A nanobody against a Sphingobacteriaceae response regulator receiver protein

The target was a response regulator receiver protein from Sphingobacteriaceae, possibly just one domain of the full protein. The site lay toward its C-terminal end, on a surface made of helices, a strand and the adjoining loops.

Target sequence: MSKKIIVIEDNHDILDMIAYILEDEGYQVISSLNSEPLEDVENHKPNLILLDDWLPDSYGHDLCRELKASPATAHIPVLLISSVRNLQEIALECNADGFIRKPFDIEYLISTVRHHLDVKPLETSGH

Starting nanobody: EVQLVESGGGLVQAGGSLRLSCVASGIDLRFSAVAWYRQPPGNERDWVATIQDEYTEYADSVKGRFTVSRDNAKNTLYLQMNSLEPEDTATYYCWDFFNNIWGQGTLVTVSS

Here is the predicted structure of the unmutated complex.
Amino acid sequence: MSKKIIVIEDNHDILDMIAYILEDEGYQVISSLNSEPLEDVENHKPNLILLDDWLPDSYGHDLCRELKASPATAHIPVLLISSVRNLQEIALECNADGFIRKPFDIEYLISTVRHHLDVKPLETSGH
Amino acid sequence: EVQLVESGGGLVQAGGSLRLSCVASGIDLRFSAVAWYRQPPGNERDWVATIQDEYTEYADSVKGRFTVSRDNAKNTLYLQMNSLEPEDTATYYCWDFFNNIWGQGTLVTVSS
């Protein structure tokens, strides 16, 4: 069963590129130019959220903080994607699981997403 | 198991240079976000430098004097410290953001 990723990025060309790369890796991608899919994240049931920090309707780090504060969504890995200065500190302060600077290397994006989608066994090996 | 081990700390006079190493196991540093932090005596840990992919970033206090680098073949993170000042005295730690793993630290003492 393929993993589902929400990608939120307000630049249409960057969003299309990320979606293409991730779909080519076999993921299901829910792409959006704004934060609207996060209003219904429990119905989407994503395995990971890629989130631009500068959005027309909000800051991604504020949305990340909200997702991590809610028991229903706190388990979902969130990666911030941005060109902003001090992205690491922003990610730490909002409890993001990772971050990716723009512009990014394609292999780095794929590897980082794969890392955060890997599920460790909770007991004995269950995969 | 992910493990980070720092080395290369020591006593150095002001104006001197020192290179710290952080050897990683259980993780590929090419595809992580790894950083140097330092903890001066009696103070909290302060961010020093980060390398992620091909990007490097530095705290203002060390910019131009310190260089972070990664040797992918040895899976080792380096911190080259030049023009050391007494205020650089601290225990230096490497840290991996994605796994939230710290090394044990290596002490750097800069004497006047």
């Amino acid at each position: 069963m393929s993993k589902k990723i929400i990608v939120i990025e307000d630049n249409h060309d960057i969003l299309d590129m990320i979606a293409y790369i991730l779909e080519d890796e076999g993921y299901q991608v829910i792409s959006s130019l704004n934060s609207e899919p996060l209003e219904d994240v429990e119905n989407h049931k994503p395995n990971l959220i890629l989130l631009d920090d500068w959005l027309p309707d909000s800051y991604g780090h504020d949305l990340c903080r909200e997702l991590k504060a809610s028991p229903a969504t706190a388990h979902i890995p969130v990666l911030l994607i941005s060109s902003v200065r001090n992205l690491q500190e922003i990610a730490l302060e909002c409890n993001a699981d990772g971050f990716i600077r723009k512009p990014f290397d394609i292999e780095y994006l794929i590897s980082t997403v794969r890392h955060h989608l890997d599920v460790k066994p909770l007991e004995t090996s269950g995969h | 198991e992910v493990q980070l081990v720092e080395s290369g700390g020591g006593l150095v006079q002001a104006g001197g240079s020192l290179r710290l190493s952080c050897v990683a196991s259980g993780i590929d540093l090419r595809f992580s976000a790894v950083a140097w932090y330092r903890q001066p005596p009696g103070n909290e840990r302060d961010w020093v430098a980060t390398i992620q992919d091909e990007y490097t970033e530095y705290a203002d206090s060390v910019k131009g004097r310190f260089t972070v680098s990664r040797d992918n073949a040895k899976n080792t993170l380096y911190l080259q410290m030049n023009s050391l000042e007494p205020e650089d005295t601290a225990t230096y730690y490497c840290w991996d953001f994605f796994n939230n793993i710290w090394g044990q630290g290596t002490l750097v003492t800069v004497s006047s």

Residues are numbered sequentially along each chain, with no antibody numbering scheme. Every structure and every effect on binding described here came from computation, and none from experiment.

In the starting model, the binder's CDR1 lay against the target helix carrying Tyr108, CDR2 ran alongside the target from Phe99 to Pro103, and CDR3 laid aromatic side chains between the target's Gln88 and His116. This design was the first baseline, and each variant was built from the baseline of the moment and compared with it.

We began with Asn99Asp in CDR3, and predicted binding moved upward. The asparagine had only grazed the target's His115, whereas the aspartate formed a hydrogen bond to it. A carboxylate is a good acceptor for a histidine NH, which probably explains the gain. This variant became the baseline.

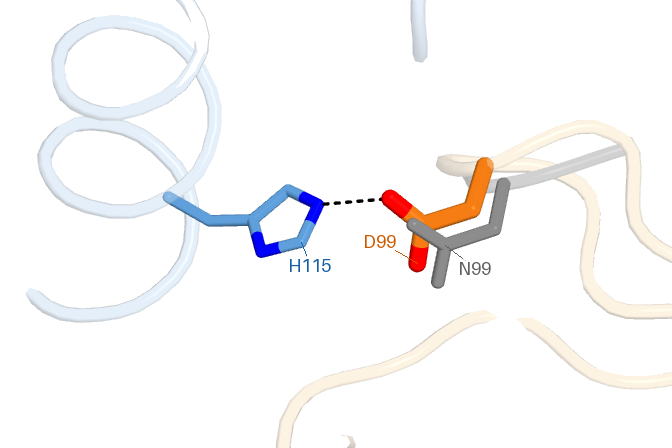
Asn99Asp beside the target's His115, with the old side chain in gray, the new one in orange and target residues in blue. The close-ups each come from a single predicted structure, whose polar contacts are dashed; the text goes by what most predictions agree on, which may be fewer bonds.

Next came Phe98Leu, also in CDR3, and the computed verdict was a severely impaired binder. The phenylalanine had rested on the target's Gly98, Tyr108, Thr112, His115 and His116. With leucine, the nanobody could no longer be placed reliably. Leucine is hydrophobic too, so the broad, flat ring seems to have been what mattered.

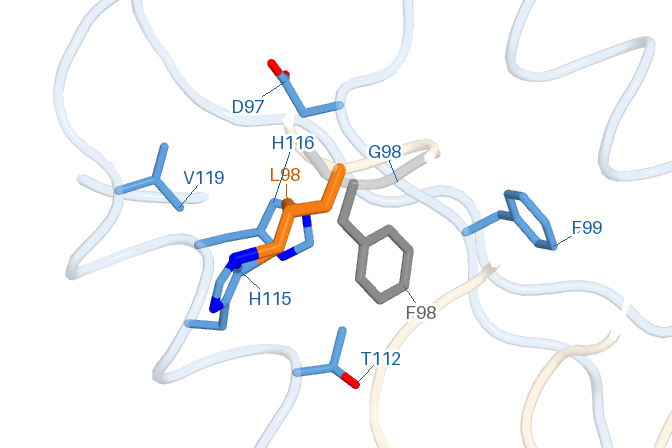
Phe98Leu with nearby target residues, including Gly98, Thr112, His115 and His116.

The Tyr55Glu variant, in CDR2, was predicted to be much the weaker binder. The tyrosine had lain against the target's Arg101 and Pro103 and hydrogen-bonded to the proline's backbone. The glutamate left no trustworthy model of the complex. An acid near an arginine can look attractive, but it apparently could not replace a ring that stacks on both arginine and proline.

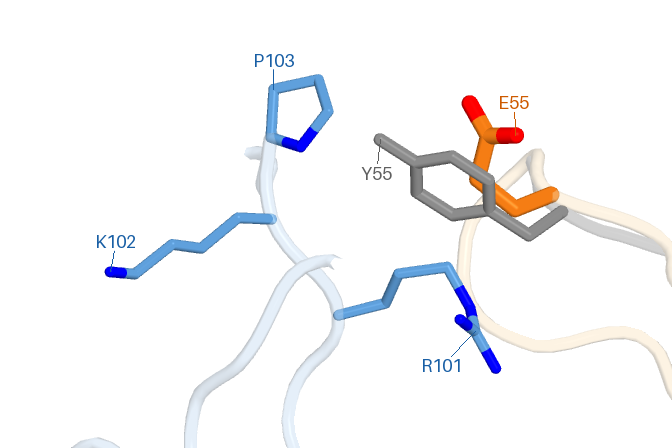
Tyr55Glu beside the target's Arg101, Lys102 and Pro103.

With Ser32Phe in CDR1, modelled binding went down. The backbone hydrogen bond from this position to the target's Tyr108 survived, and the new ring even added packing against His115. The contacts therefore did not explain the loss, although a bulky ring may have fitted awkwardly where a serine had been.

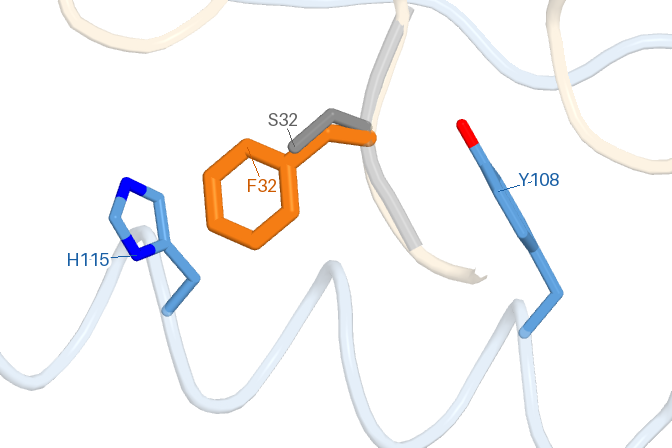
Ser32Phe with the target's Tyr108 and His115.

For Asp99Ser, the prediction was a badly impaired binder. The aspartate had been hydrogen-bonded to the target's His115, and with serine no dependable binding pose emerged. Serine is shorter and uncharged, and since neutral asparagine had also done less well than aspartate, both reach and charge may have counted.

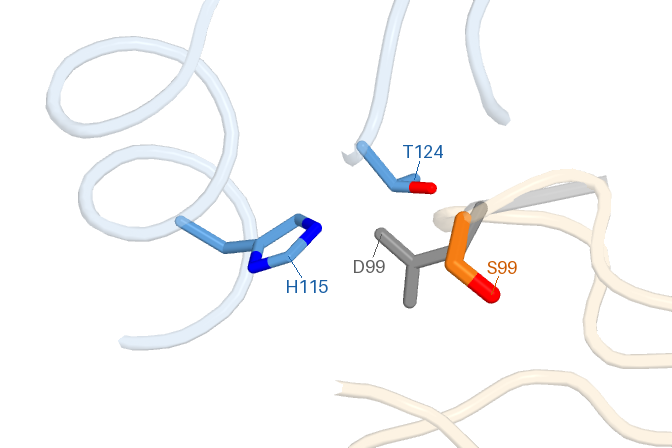
Asp99Ser with the target's His115 and Thr124.

The Phe31Ser variant, in CDR1, came out as a far weaker binder in the calculation. The phenylalanine had covered Glu107, Tyr108 and Ser111 on the target helix. Serine gave up that packing for a hydrogen bond to Ser111, evidently a poor exchange for the surface a ring can bury.

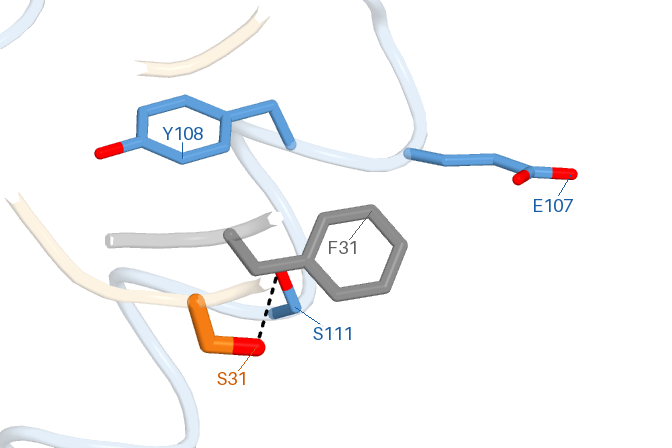
Phe31Ser against the target's Glu107, Tyr108 and Ser111.

After Phe98Met, predicted binding fell. Methionine still reached the target's His115 and His116 but lost the ring's contacts with Gly98, Tyr108 and Thr112. Elsewhere, the binder's Ser32 lost its backbone hydrogen bond to Tyr108, and its Tyr55 came off Pro103. Methionine's flexibility may have made it less damaging than leucine, but neither matched the aromatic ring, which seemed to help seat the other loops too.

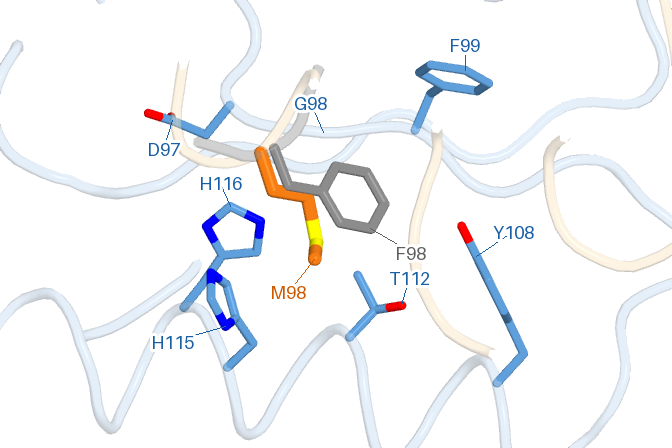
Phe98Met among target residues including Gly98, Tyr108, Thr112, His115 and His116.

Arg30Asn, in CDR1, was computed to impair the binder. Old and new side chains alike only brushed the target's Tyr108. The binder's Lys63 also ceased to sit near the target's Arg85, and separating like charges should, if anything, have helped. The contacts offered no reason for this result.

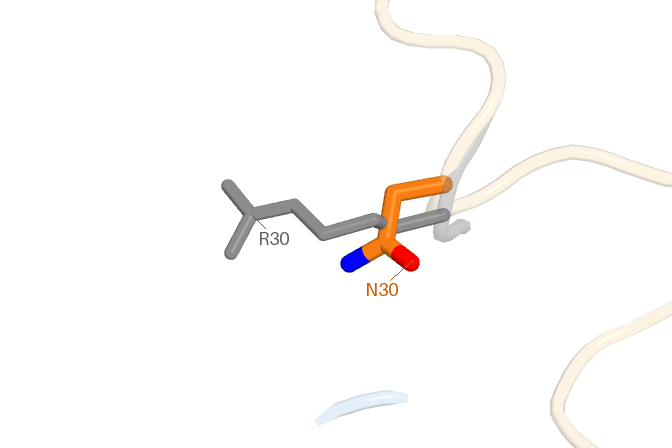
Arg30Asn, with no target residue close enough to be drawn.

The Glu57Arg variant, in CDR2, was modelled as much the weaker binder. In the baseline, the glutamate formed a salt bridge with the target's Arg101, and with arginine in its place the model found no convincing arrangement. The likely cause was the reversed charge, which would turn attraction into repulsion, with the target's Arg85 also nearby.

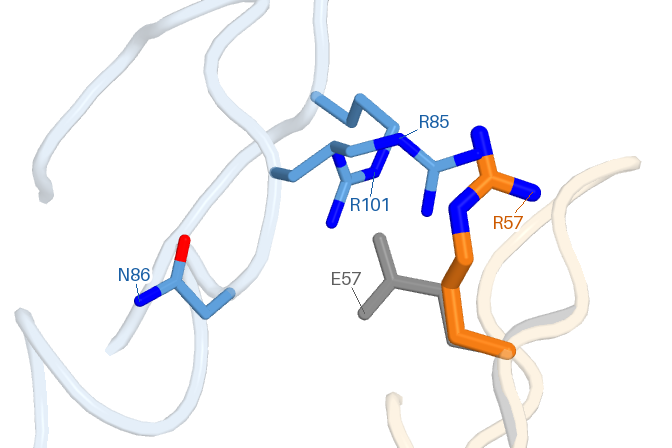
Glu57Arg, laid onto the earlier design's pose, with the target's Arg85, Asn86 and Arg101.

With Leu29Ile in CDR1, predicted binding moved neither up nor down to any real extent. Neither residue made lasting contact with the target, so exchanging these similar hydrophobic side chains presumably left the interface alone. The baseline kept leucine.

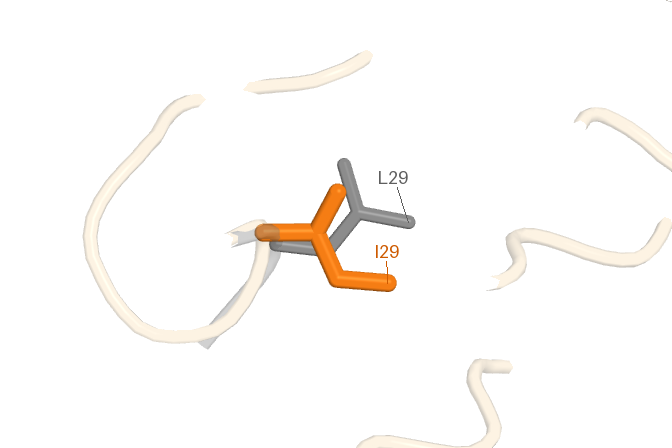
Leu29Ile, with no target residue near enough to appear.

For Phe31Tyr, the computed verdict was an impaired binder. Tyrosine lay on the same target residues as phenylalanine, Glu107, Tyr108 and Ser111, and its hydroxyl gained no hydrogen bond. The contacts did not account for the decline, though it was milder than when serine removed the ring.

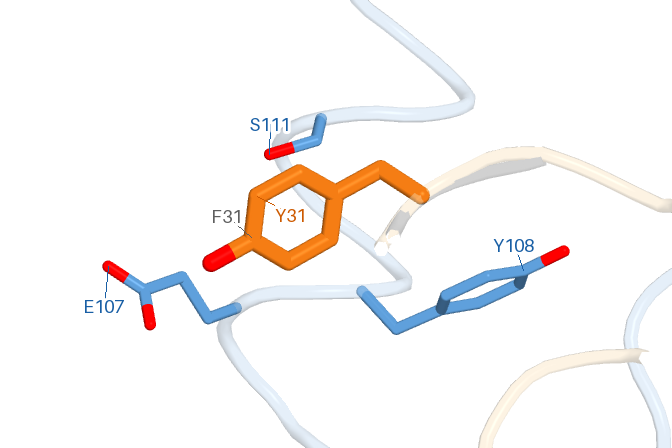
Phe31Tyr with the target's Glu107, Tyr108 and Ser111.

The Asp53Ile variant, in CDR2, was predicted to bind far more weakly. The aspartate had leaned on the target's Tyr108, and with isoleucine the complex could not be modelled with confidence. A branched, wholly nonpolar side chain may have been ill suited to a spot lined partly by polar groups, including the target's Asp105.

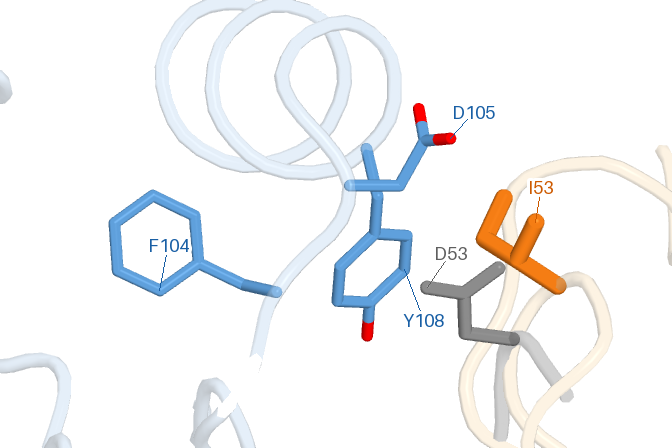
Asp53Ile near the target's Phe104, Asp105 and Tyr108.

After Phe31Arg, modelled binding dropped steeply. In place of the ring's packing on the target's Glu107, Tyr108 and Ser111, there was no credible pose at all. The nearby glutamate did not rescue a positive charge. Taken with the serine and tyrosine results, this suggested that the position needed an aromatic face.

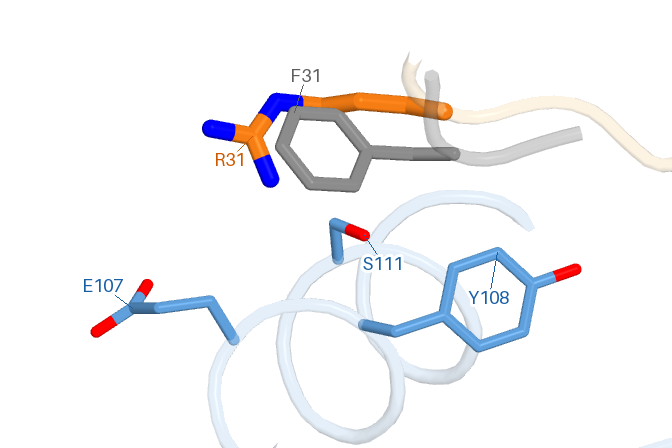
Phe31Arg beside the target's Glu107, Tyr108 and Ser111.

Asp53Gln was computed to give an improved binder. Where aspartate had only rested on the target's Tyr108, glutamine packed on both Phe104 and Tyr108 and hydrogen-bonded to the backbone of Arg101 and Asp105. The binder's Gln52 also gained a hydrogen bond to the Arg101 backbone, and its Glu57 came against Arg85. Glutamine is longer than aspartate and, unlike isoleucine, can both donate and accept hydrogen bonds, which probably let it reach and pair with the target's main chain. This became the baseline, carrying Asn99Asp + Asp53Gln.

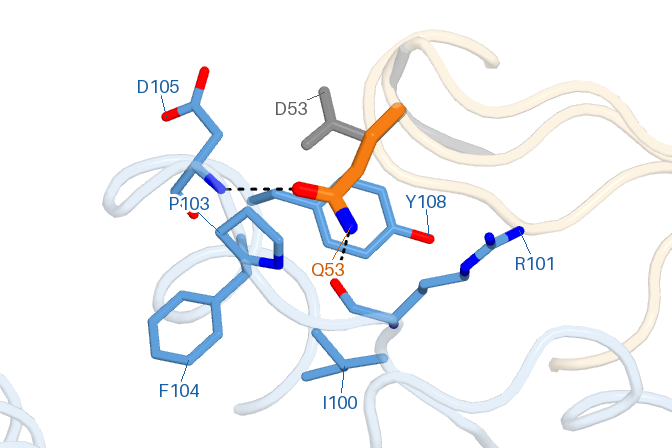
Asp53Gln with target residues including Arg101, Phe104, Asp105 and Tyr108.

The Thr50Ser variant, in CDR2, was the stronger binder by prediction. Serine kept the hydrogen bond to the target's Gln88 while shedding threonine's packing against it. The binder's Phe98 also regained its contact with His115, which had lapsed in the preceding baseline. Removing the methyl group may have let the nanobody settle a little better. The baseline now carried Asn99Asp + Asp53Gln + Thr50Ser.

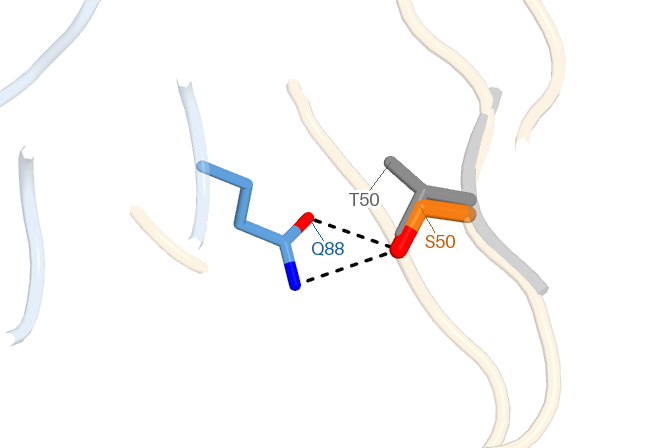
Thr50Ser beside the target's Gln88.

With Gln53Gly, predicted binding fell sharply. Glycine hardly met the target's Tyr108, and the packing on Phe104 and the hydrogen bonds to the Arg101 and Asp105 backbone disappeared. So did the contacts that the binder's Gln52 and Glu57 had gained when the glutamine arrived. This supported the idea that the glutamine side chain organized this part of CDR2.

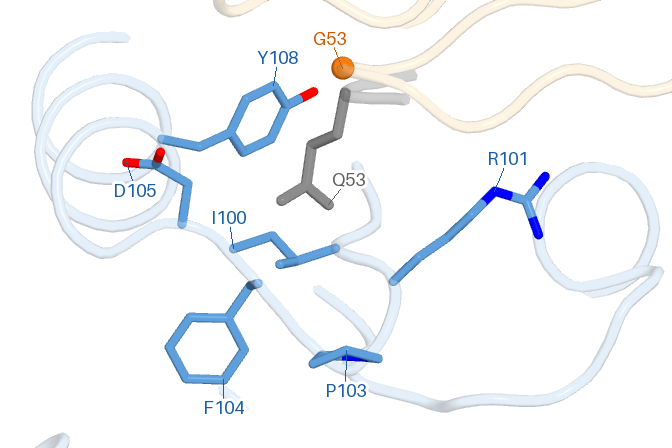
Gln53Gly with target residues including Arg101, Phe104, Asp105 and Tyr108.

For Asn100Gln in CDR3, the model's verdict was a roughly equivalent binder. The asparagine had hydrogen-bonded to His127, the target's last residue, while glutamine found no stable partner, and the binder's Phe98 slipped off His115. Neither contact appeared decisive, perhaps because a chain end is often mobile and the ring kept its other packing. The baseline retained asparagine.

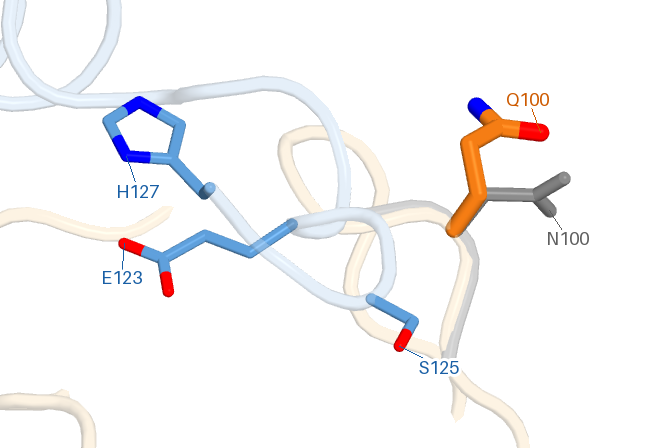
Asn100Gln near the target's Glu123, Ser125 and His127.

Phe31Tyr, built this time on the updated baseline, was predicted to be neither clearly stronger nor weaker. Again both rings covered the target's Glu107, Tyr108 and Ser111. The same mutation had been unfavorable earlier, and these contacts did not explain the difference. Tyrosine had helped in neither setting, and phenylalanine stayed.

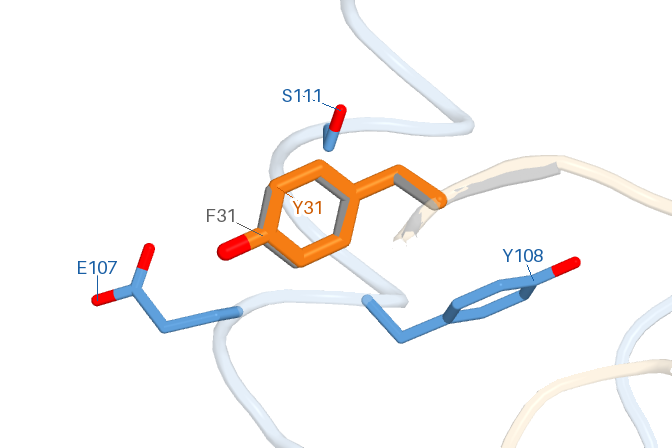
Phe31Tyr on the updated baseline, with the target's Glu107, Tyr108 and Ser111.

The best design overall was therefore Thr50Ser + Asp53Gln + Asn99Asp. It was predicted to bind far better than the starting nanobody, and its interface was modelled with confidence.

Final nanobody: EVQLVESGGGLVQAGGSLRLSCVASGIDLRFSAVAWYRQPPGNERDWVASIQQEYTEYADSVKGRFTVSRDNAKNTLYLQMNSLEPEDTATYYCWDFFDNIWGQGTLVTVSS

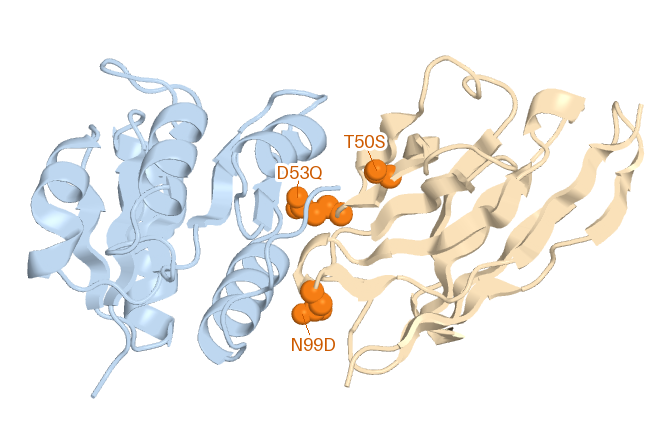
The whole final complex, with the target in pale blue, the binder in pale orange and the side chains that differ from the start as orange spheres.

For this target, the predictions favored aromatic packing supported by well-placed polar groups. On the binder, they favored phenylalanine at 31 against the Tyr108 helix, phenylalanine at 98 between the target's Gly98 and His116, and tyrosine at 55 on Arg101 and Pro103. The binder's Trp95, Phe97 and Gln52 also sat in the interface, but were never varied. Among polar residues, the predictions favored glutamine at 53 to reach the target's backbone, glutamate at 57 opposite Arg101, aspartate at 99 for His115, and a small serine at 50 for Gln88. Positions 29 and 100 tolerated conservative changes, while arginine did better than asparagine at 30 for unclear reasons.

The predictions argued against non-aromatic replacements at 31, 55 and 98, a bulky ring at 32, isoleucine or glycine at 53, serine at 99, and a positive charge at 57 facing the target's arginines.